# Editing a minibinder against a flavin reductase family protein

The target is a flavin reductase family protein from Methanobacteriaceae.

Target sequence: MPGVEMVDKVIPTASHVPFDVNEFELADLKEKPSKEINAPGIEGCYAWMECKLHNIYEDEYEGFPYLLILGKVVHLEVDDDIYNPEDGSWDIDKANPLMMVESDRGMHFCTVSDINKFEPYGAMFPDGKDPLAWMYEKGETRE

Starting binder: RLRISIYHFFFFFSDRLLKRIFKNPENVRIVGVTVIRIEDEDGDNVELFVIITVPKDKNSNKKIEVSDDKDVVV

This is the structural model for those sequences.
């Protein structure tokens, strides 16, 4: 899970670059050894999730194929500057996550900001309960 | 009784990561990614990494194939 500062190193910058090209050598990336698996991570990320992919479920609905892949998370490592050990929260504004969003113009790079600007859901209410919950239970809701 | 928690992490799928997971990454579109934590009353838990994919070309006769090496860092 890279931050935005890694954008120039983790993006394939040319569509004509062969798949067998080692991105680590081209981008001057360093491997980070994993604790529980044989695959390395990328040094300089704000977090690393070590996974063992486990089950694959293939299905088709009316000629529309899809695949569900399940993995076990066997280790999670978070930068000490990002992780708060008192409550388990992550400083997302400091992490500055590198994200991609798709539009009709292609893939766009972005990040997340103002994540701590608002109180967590439930904590925004005086008693930690949503006073409007009665509107959602069996009534009309917005998506 | 099981406790289920859903975590939305900010995932980035580079070409390197796609090549690690899939034998044929050129036909793969990822439409959903999440982590689910399932915890029992004894505090035993599992965290599941979930990927949902569709082919980029619905009419392709190529199936999406997962790599034989299933160790991945996200």
């Amino acid at each position: 899970m890279p931050g935005v500062e890694m954008v120039d190193k983790v993006i394939p910058t040319a569509s004509h670059v062969p798949f067998d090209v080692n991105e680590f050598e081209l981008a001057d990336l360093k491997e980070k050894p994993s604790k529980e698996i044989n695959a390395p991570g990328i040094e300089g990320c704000y977090a690393w999730m070590e996974c063992k992919l486990h089950n694959i479920y293939e299905d088709e609905y009316e000629g529309f194929p899809y695949l569900l892949i399940l993995g076990k998370v066997v280790h999670l490592e978070v930068d000490d500057d990002i992780y708060n050990p008192e409550d388990g929260s992550w400083d997302i504004d400091k992490a500055n996550p590198l994200m991609m969003v798709e539009s009709d113009r292609g893939m766009h790079f972005c990040t997340v900001s103002d994540i701590n600007k608002f109180e967590p859901y439930g904590a925004m209410f005086p008693d930690g309960k949503d006073p409007l919950a009665w509107m959602y239970e069996k009534g009309e809701t917005r998506e | 009784r099981l406790r289920i928690s859903i975590y939305h992490f900010f995932f980035f799928f580079s070409d390197r990561l796609l090549k690690r997971i899939f034998k044929n990454p050129e036909n793969v579109r990822i439409v959903g990614v999440t982590v689910i934590r399932i915890e029992d009353e004894d505090g035993d838990n599992v965290e599941l990494f979930v990927i949902i994919t569709v082919p980029k070309d619905k009419n392709s006769n190529k199936k999406i194939e997962v790599s034989d090496d299933k160790d991945v860092v996200v």

Nothing here is measured; every structure and every effect on binding is a prediction.

## V to M at position 35, E to H at 47, K to R at 63

Relative to the running best, initially the starting binder, these edits weaken the predicted association and are dropped. Both strand edits preserve their contacts, position 35 with target M49 and position 47 with target V73, while loop position 63 gives up a marginal approach to target E58. Further off, the binder's F9 and F10 lose hydrophobic partners, but no single edit can be blamed.

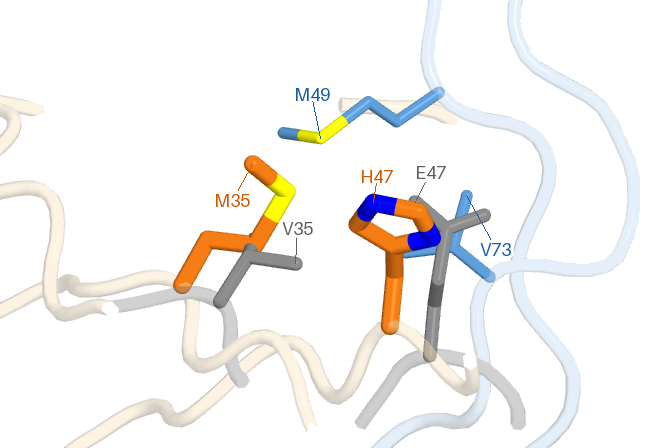
E to H at 47 and V to M at 35 beside target M49 and V73, with old side chains gray, new ones orange and target residues blue. The close-ups each come from a single predicted structure, whose polar contacts are dashed; only those that persist from model to model count as bonds in the text.

## I to L at position 51, K to G at 70, V to L at 74

The predicted outcome is no change, and the running best stands. Binder L51 keeps the backbone hydrogen bond to target I69 and now leans against it, while L74 adds a backbone bond to target M1. Glycine at 70 loses its hold on target L53, so gains and losses may cancel.

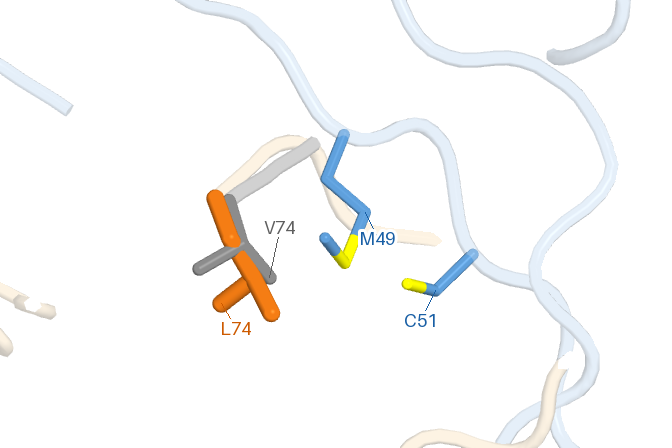
V to L at 74, with target M49 and C51.

## F to V at position 9, R to E at 20, L to I at 48

Modelled with the target, this variant seems a weaker binder and is set aside. Valine in the loop at 9 no longer reaches target M1 and W90, and glutamate in the helix at 20 only grazes target A39. The binder's I48 finds target L70, apparently too little to compensate.

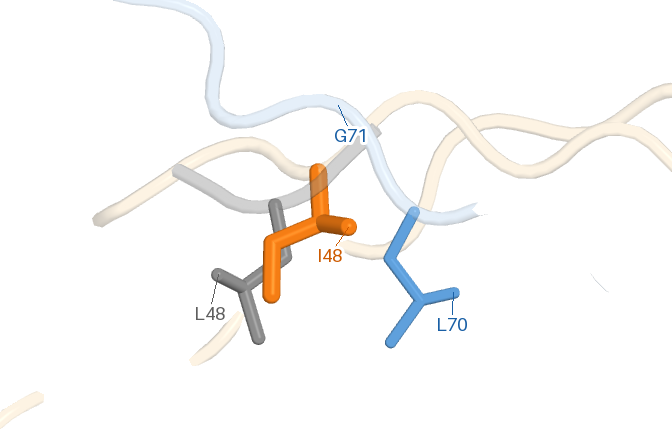
L to I at 48, with target L70 and G71.

## R to K at position 20

The interaction is expected to be unaffected, so arginine stays. Lysine keeps the charge but makes only glancing contact with target A39, which suggests that close packing here contributes little.

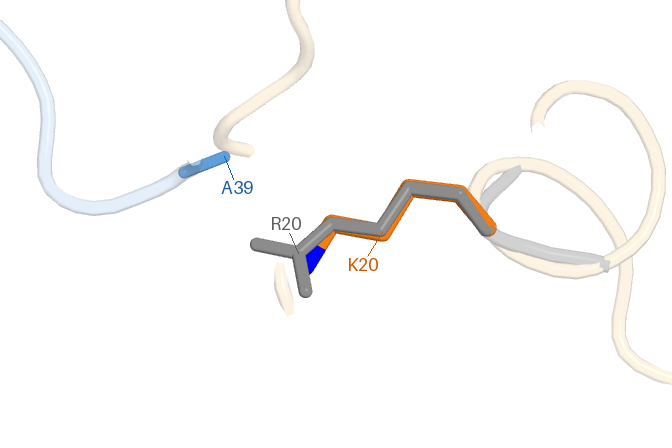
R to K at 20, with target A39.

## D to E at position 71

This variant is predicted to outperform the running best and replaces it. In the binder's last strand, glutamate keeps the contact with target I37 and the hydrogen bond to the backbone of N38, yet loses the salt bridge to target K52. The extra methylene may let it sit more comfortably against that target loop, though the contacts alone do not explain the gain.

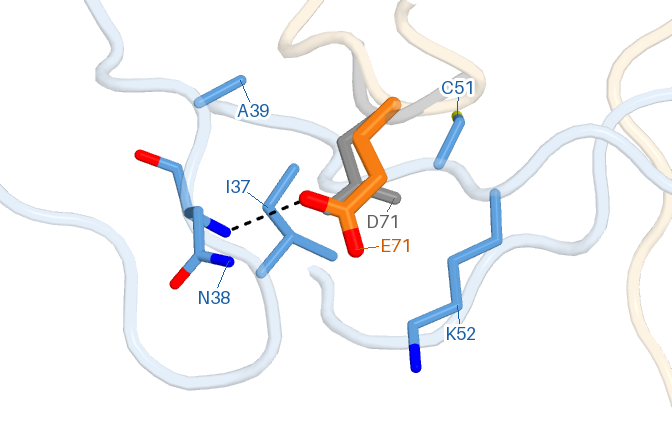
D to E at 71, with target I37, N38, A39, C51 and K52.

## T to I at position 53, N to K at 61, V to I at 72

These edits greatly weaken the predicted association and are discarded. Binder I53 keeps the backbone pairing with target L67 and presses against L67 and I69, but lacks the hydroxyl through which threonine also bonded to that backbone. Position 61 stays off the target, and 72 remains paired with target C51. The whole binder shifts, and position 53, where the chemistry changes at the interface, is my suspect.

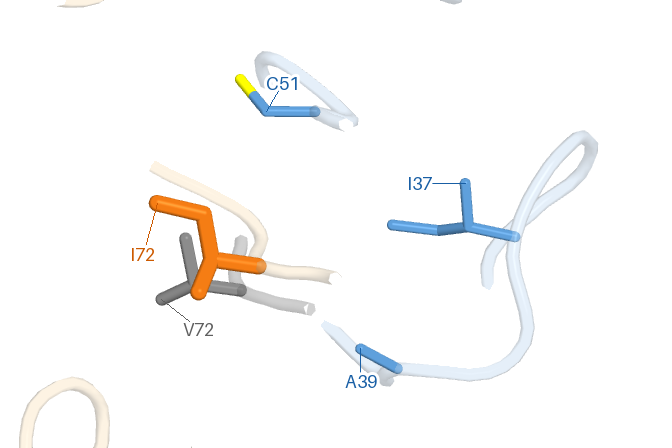
V to I at 72, with target I37, A39 and C51.

## F to H at position 12, D to R at 15, F to L at 49

The predicted result is an improvement, and all three edits enter the running best. Aspartate at 15 had no stable partner; arginine reaches from the helix to hydrogen-bond with the backbone of target V17 and P18, lies along V17 and F19, and forms a salt bridge with E23. A long cation plausibly suits this mix of carbonyls and acid.

Binder H12 stays in the hydrophobic patch around target V10, M100 and F109, adding a bond to the backbone of L98. Binder L49 keeps target C51 and G71 but releases M49. R15 looks the likeliest contributor, although it is not tested alone.

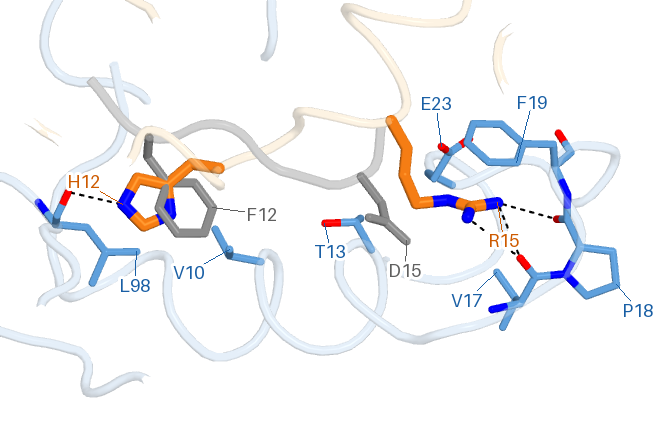
F to H at 12 and D to R at 15, with target V10, T13, V17, P18, F19, E23 and L98.

## I to F at position 51

In the model this is a much weaker binder, so isoleucine stays. Phenylalanine still pairs with and touches target I69, but the binder's R16 and I21 lose target I42 and L53. Since leucine was tolerated in an earlier combination, I infer that the ring is too bulky and disturbs the neighbouring packing.

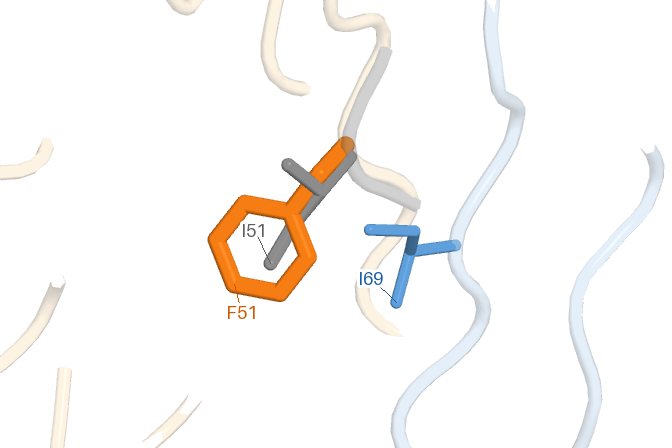
I to F at 51, with target I69.

## N to K at position 61

Binding is expected to be unaffected, and the edit is not kept. Neither side chain settles against the target from this loop, which makes the edit an unlikely cause of the earlier large loss.

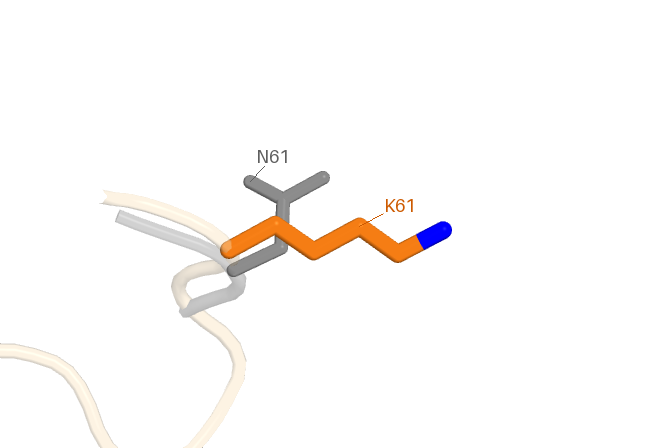
N to K at 61, with no target residue near enough to draw.

## K to R at position 19, E to K at 47, K to Y at 58

This variant is predicted to perform far worse than the running best and is dropped. Arginine at 19 retains the salt bridge to target E23 but loses lysine's bond to the backbone of target V21. Position 47 reverses charge while still pairing with target V73, and tyrosine at 58 still meets target F64 and P65. The binder moves and its H12 loses the bond to target L98; the responsible edit is unclear.

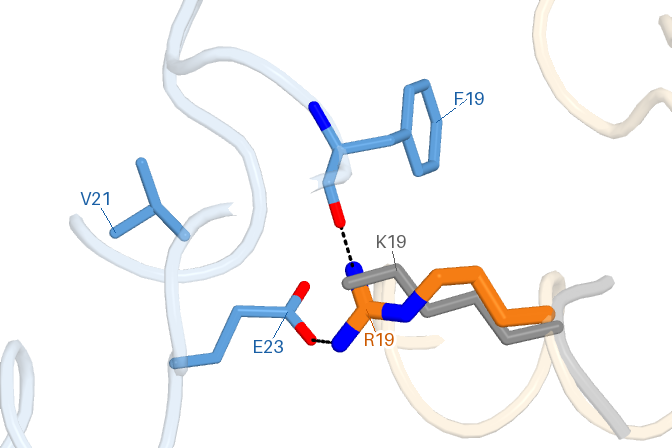
K to R at 19, with target F19, V21 and E23.

## D to N at position 40

This edit does not alter the predicted association and is left behind. The aspartate, in the binder's first strand, only brushes target W134, and asparagine makes no lasting contact, so the charge seems dispensable.

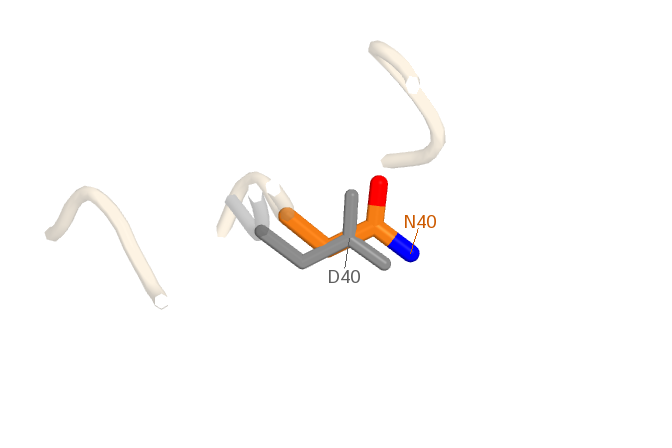
D to N at 40, with no target residue close enough to show.

## E to D at position 47, L to F at 48, V to I at 72

The computed outcome is no change, so the running best remains. Positions 47 and 72 keep their backbone bonds to target V73 and C51, as expected of bonds that need no particular side chain. Binder F48 gains target H54 and K72, while other hydrophobic contacts lapse. Isoleucine at 72 being tolerated here strengthens the suspicion on position 53.

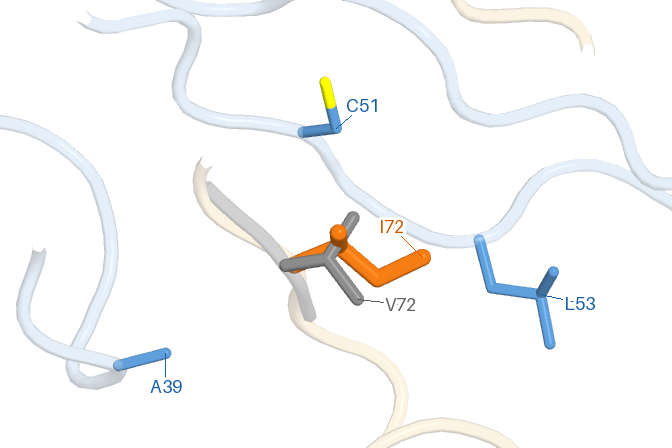
V to I at 72, with target A39, C51 and L53.

## H to F at position 12

Modelled in complex, this reversion seems no different as a binder, and histidine stays. Phenylalanine fills the same patch, trading the hydrogen bond to target L98 for contact with M99. Either ring serves, so the earlier gain probably comes from position 15, position 49 or both.

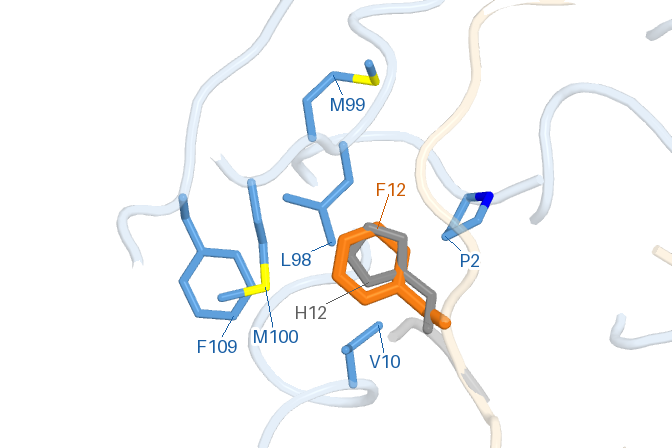
H to F at 12, with target P2, V10, L98, M99, M100 and F109.

## F to I at position 9

The interaction is predicted to be unaffected, and the edit is not adopted. In the running best, binder F9 no longer has a steady partner. Isoleucine reaches target M1 and M49, but these contacts with flexible side chains apparently add little.

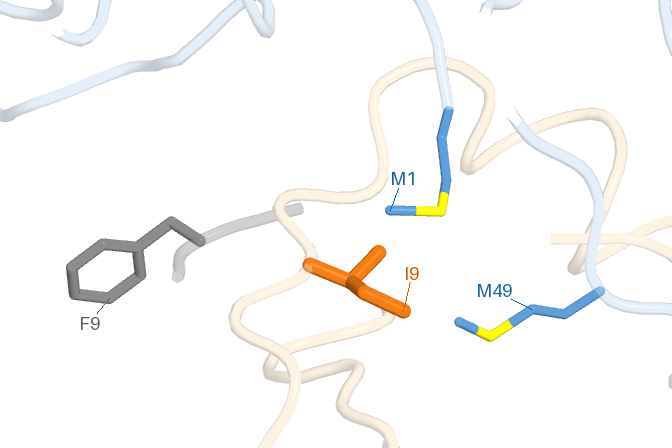
F to I at 9, with target M1 and M49 and the old binder overlaid on the new pose.

## F to D at position 9, L to W at 18, E to D at 47

This variant is expected to perform worse than the running best and is set aside. Binder W18 touches target F19 as leucine did, and D47, tolerated before, still pairs with target V73. Aspartate at 9 puts a charge near target L98, M99 and M100, which may be costly, though the tryptophan's bulk could also matter.

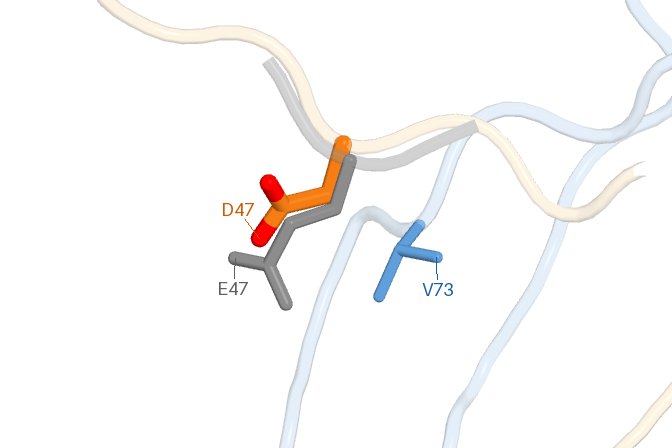
E to D at 47, with target V73.

## K to I at position 58

This edit sharply weakens the predicted association, so lysine stays. From its loop, lysine lies across target F64 and P65; isoleucine keeps only F64, and the binder's H12 loses target L98. Tyrosine reached both in another poor variant, so reach may not be the whole story, and lysine's flexibility or charge may count.

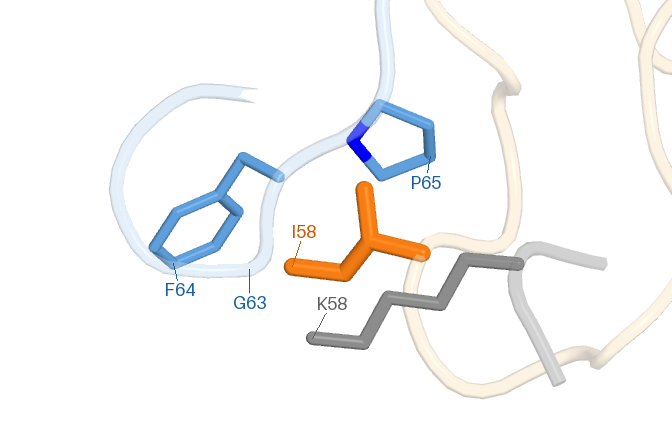
K to I at 58, with target G63, F64 and P65.

## R to L at position 3, F to W at 22, V to S at 73

The predicted outcome is a steep decline, and none of these edits is kept. Binder valine 73 nestles among target P40, G41, W48 and E50, whereas the small, polar serine only skims them. Leucine at 3 loses the hydrogen bond and packing with target M135, and tryptophan at 22 keeps target I69 but loses L67. Any could contribute, although contact with M135 also lapses in neutral variants.

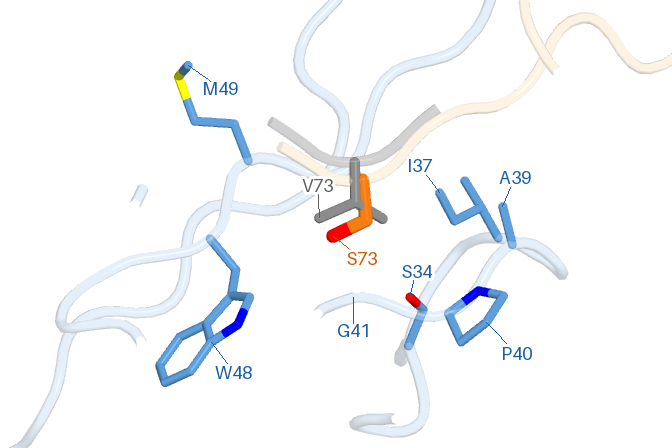
V to S at 73, with target S34, I37, A39, P40, G41, W48 and M49.

## R to Q at position 3, E to K at 26, K to R at 70

In the model this variant seems a weaker binder and is dropped. Glutamine at 3 lets go of target M135, while positions 26 and 70 keep their contacts with target F19 and L53. The binder shifts and its H12 again loses target L98, a distant change that the local contacts do not explain.

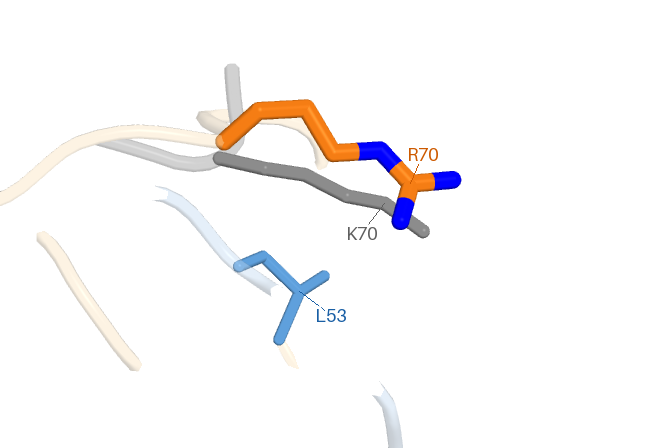
K to R at 70, with target L53.

## R to S at position 3, D to L at 40, T to F at 53

These edits are predicted to strongly disfavour the interaction and are discarded. Binder S3 and L40 make no sustained target contact. Phenylalanine at 53 crowds against target L67 and I69, as isoleucine did, and the binder's I51 loses its packing with I69. Neither substitution at 53 is isolated, but both suggest little room for a larger hydrophobic side chain.

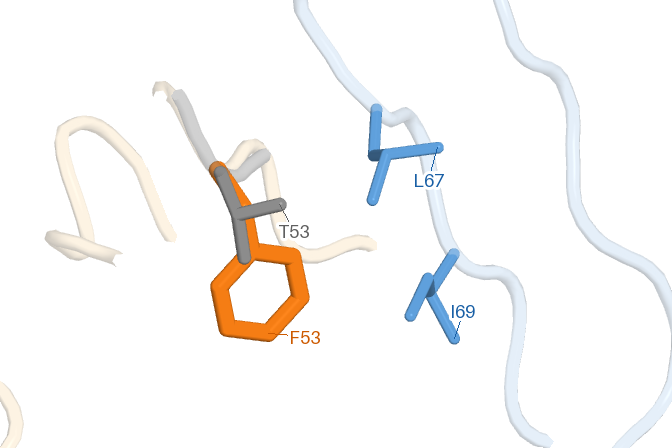
T to F at 53, with target L67 and I69.

## What the target wants from a binder

The overall best carries D to E at position 71, F to H at 12, D to R at 15 and F to L at 49. It is predicted to bind far better than the starting design, with a confidently modelled interface.

Final binder: RLRISIYHFFFHFSRRLLKRIFKNPENVRIVGVTVIRIEDEDGDNVELLVIITVPKDKNSNKKIEVSDDKEVVV

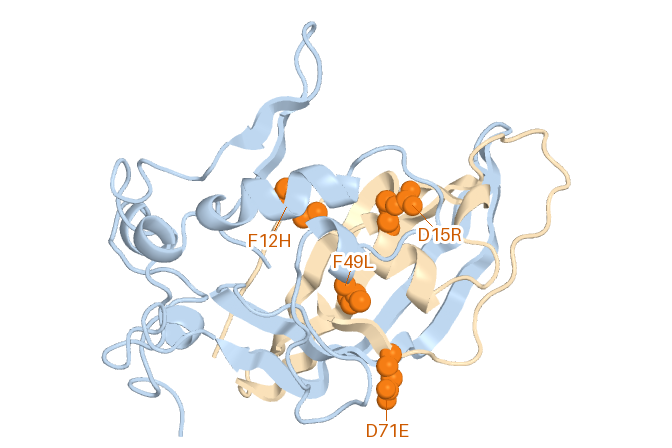
The final complex, with the target pale blue, the binder pale orange and side chains that differ from the start as orange spheres.

The predictions favour a binder that extends the target's sheet. Binder positions 47, 49, 51 and 53 pair with target V73, G71, I69 and L67, while binder 70, 72 and 74 pair with target L53, C51 and M49. Modest side chains suit these strands: leucine at 49, isoleucine or leucine at 51, threonine at 53 and valine at 73, with glutamate preferred to aspartate at 71.

Beyond the sheet, the models favour a histidine or phenylalanine ring at 12 for the patch around target V10, L98 and F109, arginine at 15 and lysine at 19 facing target E23 and the nearby backbone, and lysine at 58 across target F64 and P65. Positions 40 and 61 appear to contribute little.

The clearest predicted liabilities are phenylalanine at 51 and isoleucine at 58. Larger hydrophobic residues at 53, serine at 73 and aspartate at 9 also look worth avoiding, though that evidence comes only from combined edits.